The target is a dinitrogenase iron-molybdenum cofactor biosynthesis domain-containing protein from Desulfobacterales.

Target sequence: MIRIAIPVFHKRVSPVLDNCTRLLIIDFDQDSEISRQEISLVKFSLVERFNLIKKMNVNVIICCAISEVMDYMIHGTDIQLICGIVGDVNQVLAAHLSNQLDDASFNMPG

Starting nanobody: DVQLQASGGGSVQAGGSLRLSCVASQNLDDFYLMGWYRQVPGSQRERVALISEVRTNYAGSVEGRFTISRDNAKNSIYLQMNNLKPEDSAVYYCRANGPGSYWGQGTQVTVSS

Predicted starting complex, target first:
Amino acid sequence: MIRIAIPVFHKRVSPVLDNCTRLLIIDFDQDSEISRQEISLVKFSLVERFNLIKKMNVNVIICCAISEVMDYMIHGTDIQLICGIVGDVNQVLAAHLSNQLDDASFNMPG
Amino acid sequence: DVQLQASGGGSVQAGGSLRLSCVASQNLDDFYLMGWYRQVPGSQRERVALISEVRTNYAGSVEGRFTISRDNAKNSIYLQMNNLKPEDSAVYYCRANGPGSYWGQGTQVTVSS
Repeated sequence: MIRIAIPVFHKRVSPVLDNCTRLLIIDFDQDSEISRQEISLVKFSLVERFNLIKKMNVNVIICCAISEVMDYMIHGTDIQLICGIVGDVNQVLAAHLSNQLDDASFNMPG
Repeated sequence: DVQLQASGGGSVQAGGSLRLSCVASQNLDDFYLMGWYRQVPGSQRERVALISEVRTNYAGSVEGRFTISRDNAKNSIYLQMNNLKPEDSAVYYCRANGPGSYWGQGTQVTVSS
């Protein structure tokens, strides 16, 4: 089982993980989505966000932007970090499953 | 309660064409990725073609010969298979990913030399 976390705003990848209001958690068995849930992060500090991600056994983070501090903390774990991703969450998931996330349409300009 | 109904298989000579259809019991907008897989006896299912709202993806062995398409009005995806080869013989399964993952029953494709 692989657990993926995506910071979200409505149906899109949120601009910055450090201050996003909602975190989408999706569980996959191979290529099959088993479940999904959204967690409110409104009350969470940066450290509390990191601790939650660790406690939930997240394997992969797909996000747009991330601070150097959060990047450093995640780098100290086994979590795979995929940054620079923009777009509709479902289109991002489809691209991830079909190994097409490197397409320019999903990448932040610059 | 999602059901996928695959059809269109059959027997053809090498170089021939077939079109597979997969009808979903609900709107395709409920799924973010659909596709076709195939399986020969004794092997694992292998990806043939995937389609999302905006993109397609093909296995290298079928690229240029097979075309996946989507018709939201008919809740269907299709696989147009041209220039068929004996190695394309397999049971073909359609699949839908969304909240959940679903498989259709297979449809047999047999390509004779």

All structures and binding outcomes here are computed predictions, not measurements.

What happens if the nanobody's leucine 33 changes to valine, and glycines 98 and 100 to isoleucine? Leu33, in CDR1, rests against target Ala94 and Leu97, while both CDR3 glycines graze target Glu33. The mutant ranks far lower than the starting design, which remains the baseline. No reliable complex is predicted; a shortened hydrophobic contact or a crowded CDR3 could be responsible.

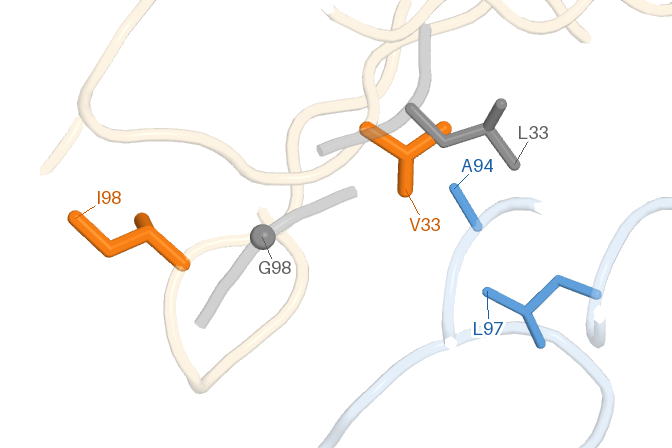
Leucine 33 to valine and glycine 98 to isoleucine, with old side chains gray, new ones orange, and target Ala94 and Leu97 blue. Throughout, dashed lines are the polar contacts of just the one model drawn; the text goes by what most predictions agree on, which may be fewer bonds.

How does asparagine 97 to histidine fare? This CDR3 asparagine only brushes target Asp31, Ser32 and Glu33. The ranking is essentially unchanged, and the baseline stays. His97 hydrogen-bonds to the backbone of target Asp31 and lies against that residue and target Leu97, but binder Tyr32 stops packing against target Glu33, perhaps offsetting the gain.

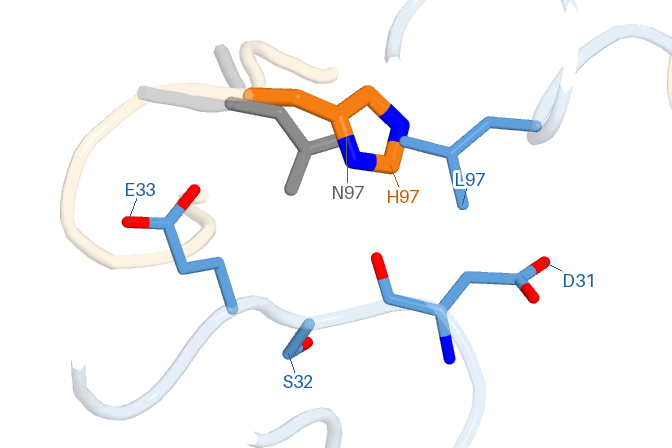
Asparagine 97 to histidine, with target Asp31, Ser32, Glu33 and Leu97.

What about tyrosine 32 to threonine, threonine 56 to proline and asparagine 57 to tyrosine? Tyr32, in CDR1, hydrogen-bonds to target Glu33 and covers target Asn90, Leu93 and Ala94. In CDR2, the Thr56 backbone bonds to target Gln100, and Asn57 to the backbone of target Ser98. This combination ranks far lower, with no dependable placement. It puts three hydrogen-bonding sites at risk, so no single mutation can be blamed.

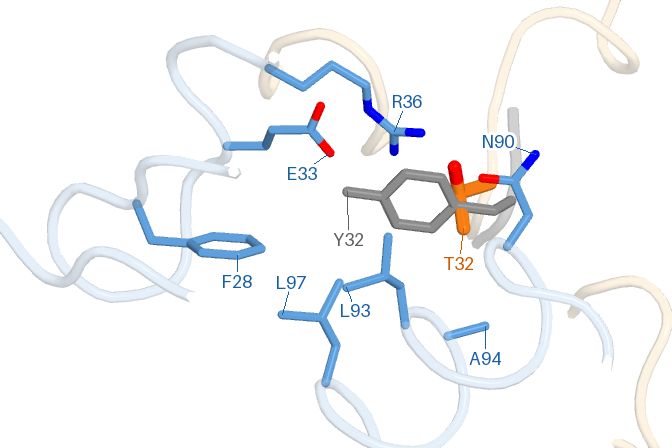
Tyrosine 32 to threonine, with target residues including Glu33, Asn90, Leu93 and Ala94.

What follows from valine 54 to leucine, arginine 55 to serine and serine 101 to asparagine? In CDR2, Val54 touches target Gln91, while Arg55 forms a salt bridge with target Asp103, hydrogen-bonds to target Ser105 and leans on target Phe106. Ser101, in CDR3, bonds to target Ser32. The result ranks lower, and its position on the target is uncertain. Losing arginine's reach and charge is one plausible cause.

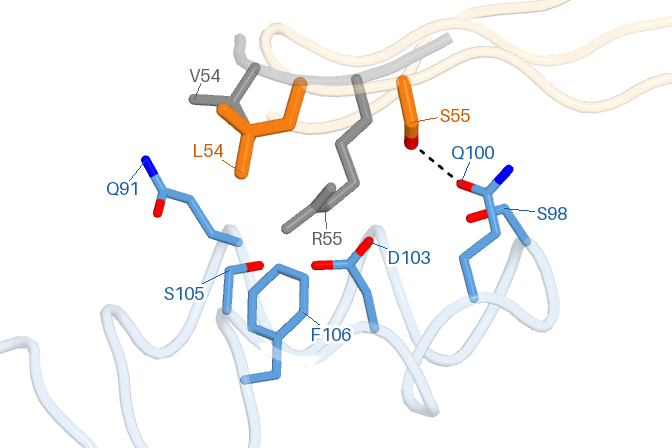
Arginine 55 to serine and valine 54 to leucine, near target Gln91, Asp103, Ser105 and Phe106.

Where do asparagine 57 to leucine, arginine 95 to histidine and glycine 100 to serine lead? Asn57 bonds to the backbone of target Ser98, CDR3's Arg95 lies against target Asp31 and bonds to target Ser32, and Gly100 skims target Glu33. This mutant ranks far higher and becomes the baseline. Leu57 keeps the packing without the hydrogen bond, His95 still bonds to target Ser32, and Ser100 makes only glancing contact. Framework Tyr37 gains a hydrogen bond to target Asp31, though binder Ser101 loses its bond to target Ser32. The shorter histidine may let Tyr37 approach, but its contribution is not isolated.

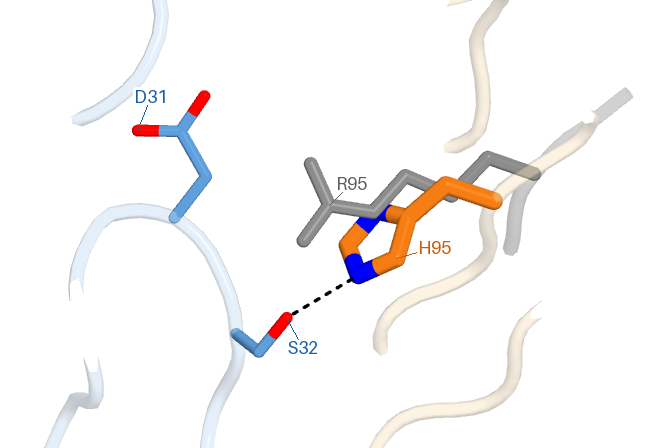
Arginine 95 to histidine, beside target Asp31 and Ser32.

How does this baseline respond to leucine 33 to glutamate, serine 52 to glutamine and serine 100 to glutamate? Leu33 sits on target Ala94 and Leu97, CDR2's Ser52 just reaches that alanine, and Ser100 brushes target Glu33 and Ile34. The mutant ranks far lower and cannot be placed reliably. Burying a charge against nonpolar side chains is probably costly, and Glu100 might also repel target Glu33.

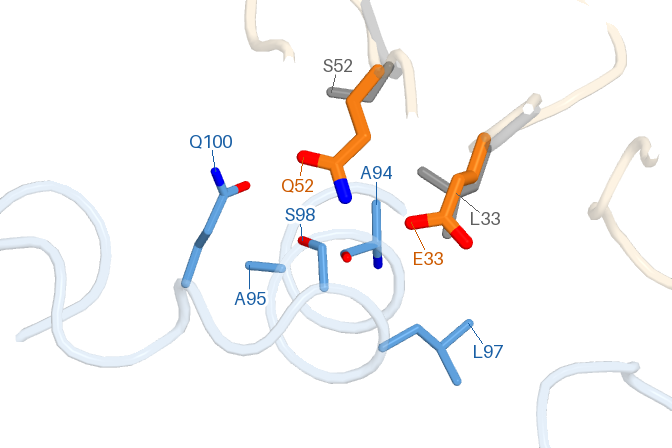
Serine 52 to glutamine and leucine 33 to glutamate, overlaid on the baseline complex near target Ala94, Leu97 and Ser98.

What comes of tyrosine 32 to lysine, serine 52 to valine and proline 99 to histidine? Tyr32 bonds to target Glu33 and lies along the target helix at Asn90, Leu93 and Ala94. Ser52 grazes target Ala94, and CDR3's Pro99 grazes target Glu33. Together they rank far lower, with no trustworthy binding geometry. Loss of the aromatic ring is the leading suspect, since the other two residues touch so little.

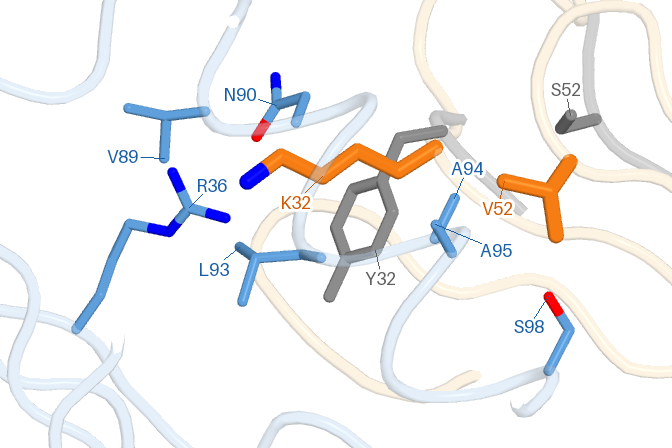
Tyrosine 32 to lysine and serine 52 to valine, overlaid on the baseline complex near target Asn90, Leu93 and Ala94.

What does asparagine 97 to leucine do alone? In the current baseline, Asn97 hydrogen-bonds to the target backbone at Asp31 and Glu33. The mutant ranks far lower, and no convincing complex emerges. Leucine is similar in size but lacks the amide, which suggests that those hydrogen bonds matter.

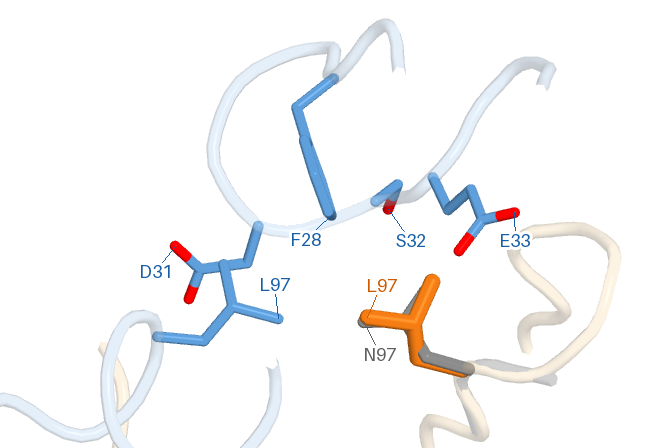
Asparagine 97 to leucine, superimposed on the baseline complex near target Asp31, Ser32 and Glu33.

Does leucine 33 to isoleucine make a difference? Leu33 nestles against target Ala94 and Leu97. The swap ranks lower. Ile33 touches the same two residues, so the contacts do not explain the drop; branching closer to the backbone may fit less comfortably.

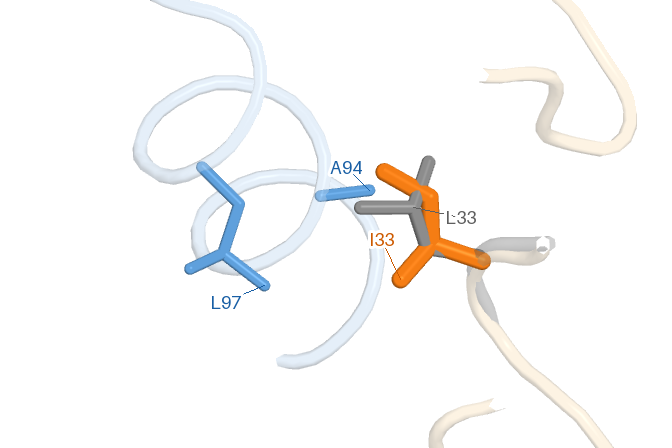
Leucine 33 to isoleucine, against target Ala94 and Leu97.

And tyrosine 32 to arginine? The tyrosine links target Glu33 with the helical patch around target Leu93. This mutant ranks far lower, leaving its contacts uncertain. Arginine could in principle pair with the glutamate, but a flexible, charged chain probably replaces the ring's packing poorly.

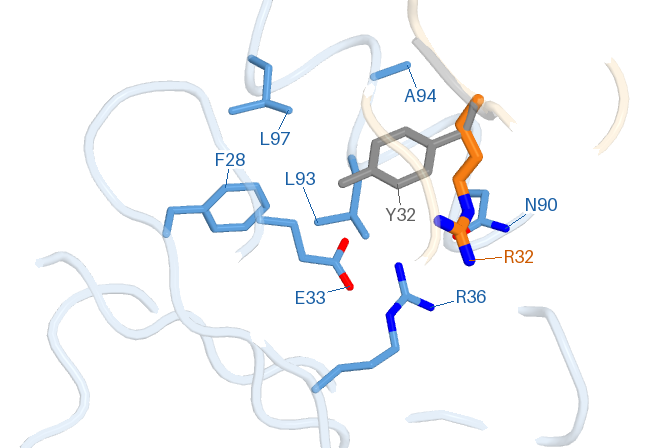
Tyrosine 32 to arginine, overlaid on the baseline complex near target Glu33, Asn90, Leu93 and Ala94.

How do arginine 55 to glycine, asparagine 97 to leucine and serine 100 to glycine combine? Arg55 engages target Gln100, Asp103, Ser105 and Phe106. Asn97 bonds to the backbone of target Asp31 and Glu33, and Ser100 skims target Glu33 and Ile34. The trio ranks lower. Gly55 retains almost no contact, Leu97 rests on target Ser32 and Glu33 without hydrogen bonds, and binder His95 loses its bond to target Ser32. New bonds, from the Gly100 backbone to target Glu33 and from binder Glu53 to target Gln91, may explain why the drop is smaller than with Leu97 alone.

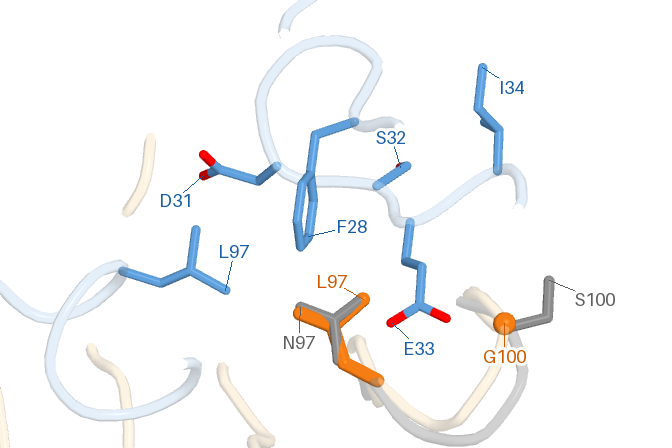
Asparagine 97 to leucine and serine 100 to glycine, near target Asp31, Ser32, Glu33 and Ile34.

What if leucine 57 returns to asparagine? Leu57 simply leans on target Ser98. The reversal ranks higher and is carried forward as the baseline. Asn57 regains its hydrogen bond to that serine's backbone, which likely outweighs some packing lost by binder Arg55. The earlier large gain therefore probably comes from His95, Ser100 or both.

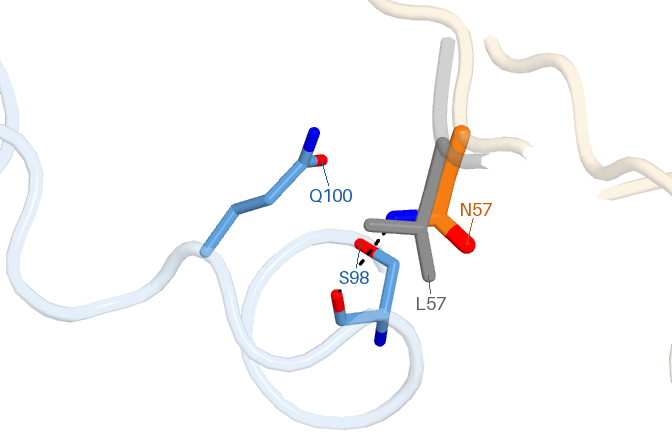
Leucine 57 to asparagine, with target Ser98 and Gln100.

What is the effect of valine 54 to isoleucine, arginine 55 to histidine and serine 101 to histidine? Val54 now scarcely reaches target Gln91, and Arg55 engages target Asp103, Ser105 and Phe106. Ser101 touches target Ser32 and bonds to the backbone of target Glu33. Ranking higher, this mutant becomes the baseline. Ile54 reaches target Phe106, while His55 hydrogen-bonds to target Asp103 and fits against it and target Gln100 and Phe106. His101 preserves the bonds to the target backbone. Closer packing around the phenylalanine may help, although the three effects cannot be separated.

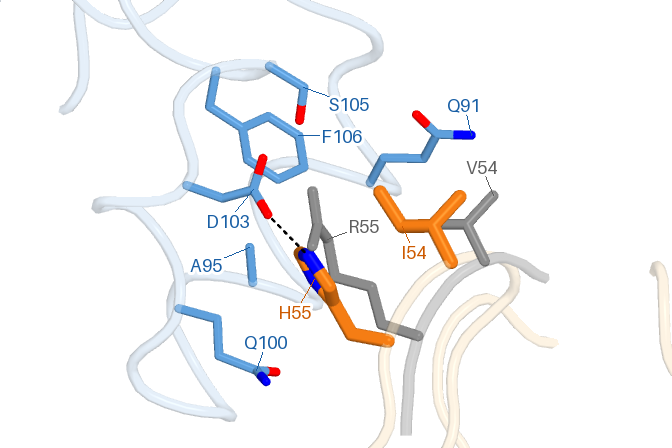
Arginine 55 to histidine and valine 54 to isoleucine, near target Gln100, Asp103 and Phe106.

Where does a mutant with histidine 55 to arginine, asparagine 97 to leucine and serine 100 to glycine stand? His55 contacts target Gln100, Asp103 and Phe106, Asn97 holds the backbone of target Asp31 and Glu33, and Ser100 lightly touches target Glu33 and Ile34. It ranks far lower, without a reliable arrangement on the target. Arg55 and Gly100 both occur in earlier baselines, so suspicion falls mainly on Leu97.

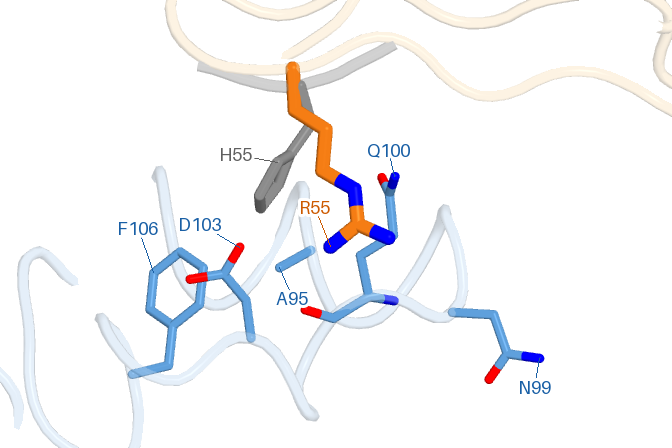
Histidine 55 to arginine, superimposed on the baseline complex near target Gln100, Asp103 and Phe106.

How does tyrosine 32 to asparagine compare? Tyr32 still bonds to target Glu33 and covers target Asn90, Leu93 and Ala94. The mutant ranks far lower, and its binding mode is unresolved. Asparagine can form hydrogen bonds, but is probably too short to span this surface.

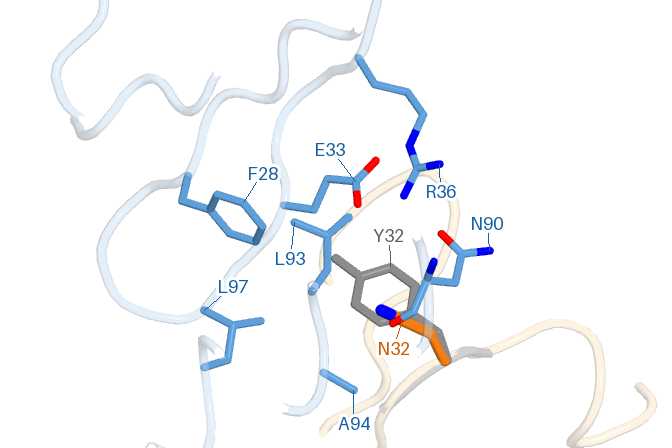
Tyrosine 32 to asparagine, overlaid on the baseline complex near target Glu33, Asn90, Leu93 and Ala94.

What does glycine 98 to leucine bring? Gly98 makes only faint contact with target Glu33 and Arg36. The change ranks lower. Leu98 hardly touches the target, though binder Pro99 now meets target Arg36. The contacts offer no clear explanation; the loop may need glycine's backbone freedom.

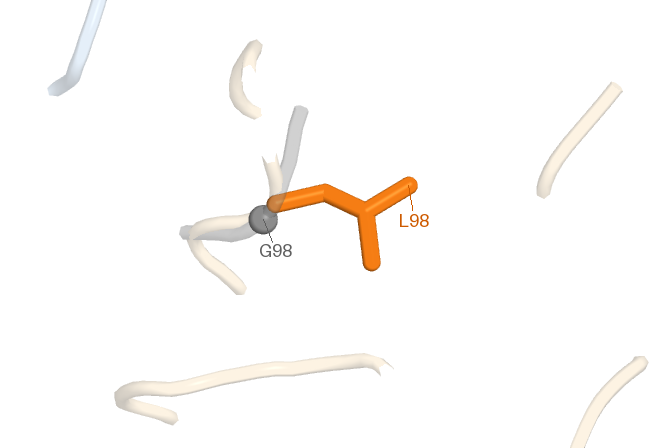
Glycine 98 to leucine, with no target residue near enough to be drawn.

What happens with asparagine 97 to isoleucine? Asn97 hydrogen-bonds to the main chain of target Asp31 and Glu33. This mutant ranks far lower and yields no dependable complex. Like leucine, isoleucine has no polar side-chain group, which again points to the lost bonds.

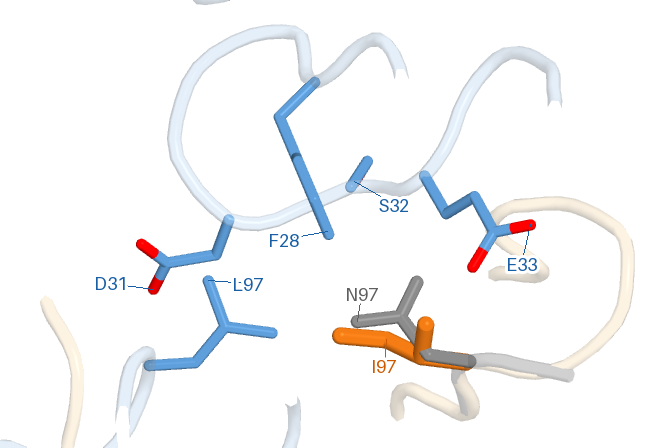
Asparagine 97 to isoleucine, superimposed on the baseline complex near target Asp31, Ser32 and Glu33.

The best design overall carries valine 54 to isoleucine, arginine 55 to histidine, arginine 95 to histidine, glycine 100 to serine and serine 101 to histidine. It ranks far higher than the start, and its interface is predicted with confidence.

Final nanobody: DVQLQASGGGSVQAGGSLRLSCVASQNLDDFYLMGWYRQVPGSQRERVALISEIHTNYAGSVEGRFTISRDNAKNSIYLQMNNLKPEDSAVYYCHANGPSHYWGQGTQVTVSS

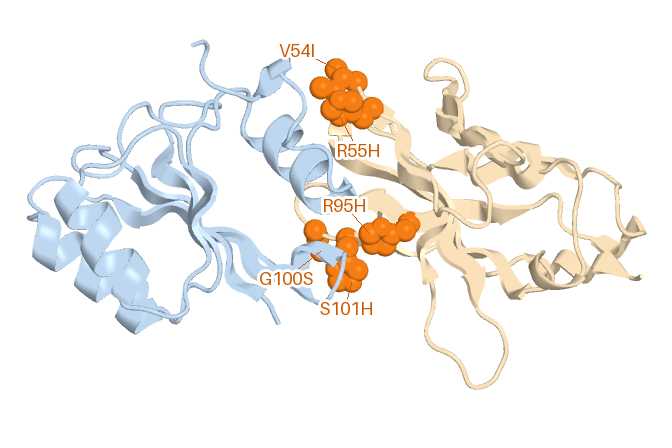
The whole final complex, with the target pale blue, the binder pale orange, and side chains that differ from the start as orange spheres.

The predictions favor a binder that packs against the target's helix and hydrogen-bonds to the nearby strand. On the helix, they favor the ring and hydroxyl of binder Tyr32, leucine over isoleucine at binder position 33, and the amide of binder Asn57 for the backbone of target Ser98. Along target Asp31 to Glu33, they favor polar partners: binder Asn97, His95 and His101, supported by framework Tyr37 and a salt bridge from framework Arg47 to target Asp31. Around target Asp103 and Phe106, the favored binder offers nonpolar Ile54 and hydrogen-bonding His55, although these, like His95, Ser100 and His101, are supported only in combination.

The predictions disfavor charged or small replacements for binder Tyr32, aliphatic side chains at binder positions 57 and 97, and leucine in place of binder Gly98. With less certainty, they also argue against a charge at binder position 33, where the target presents a nonpolar surface.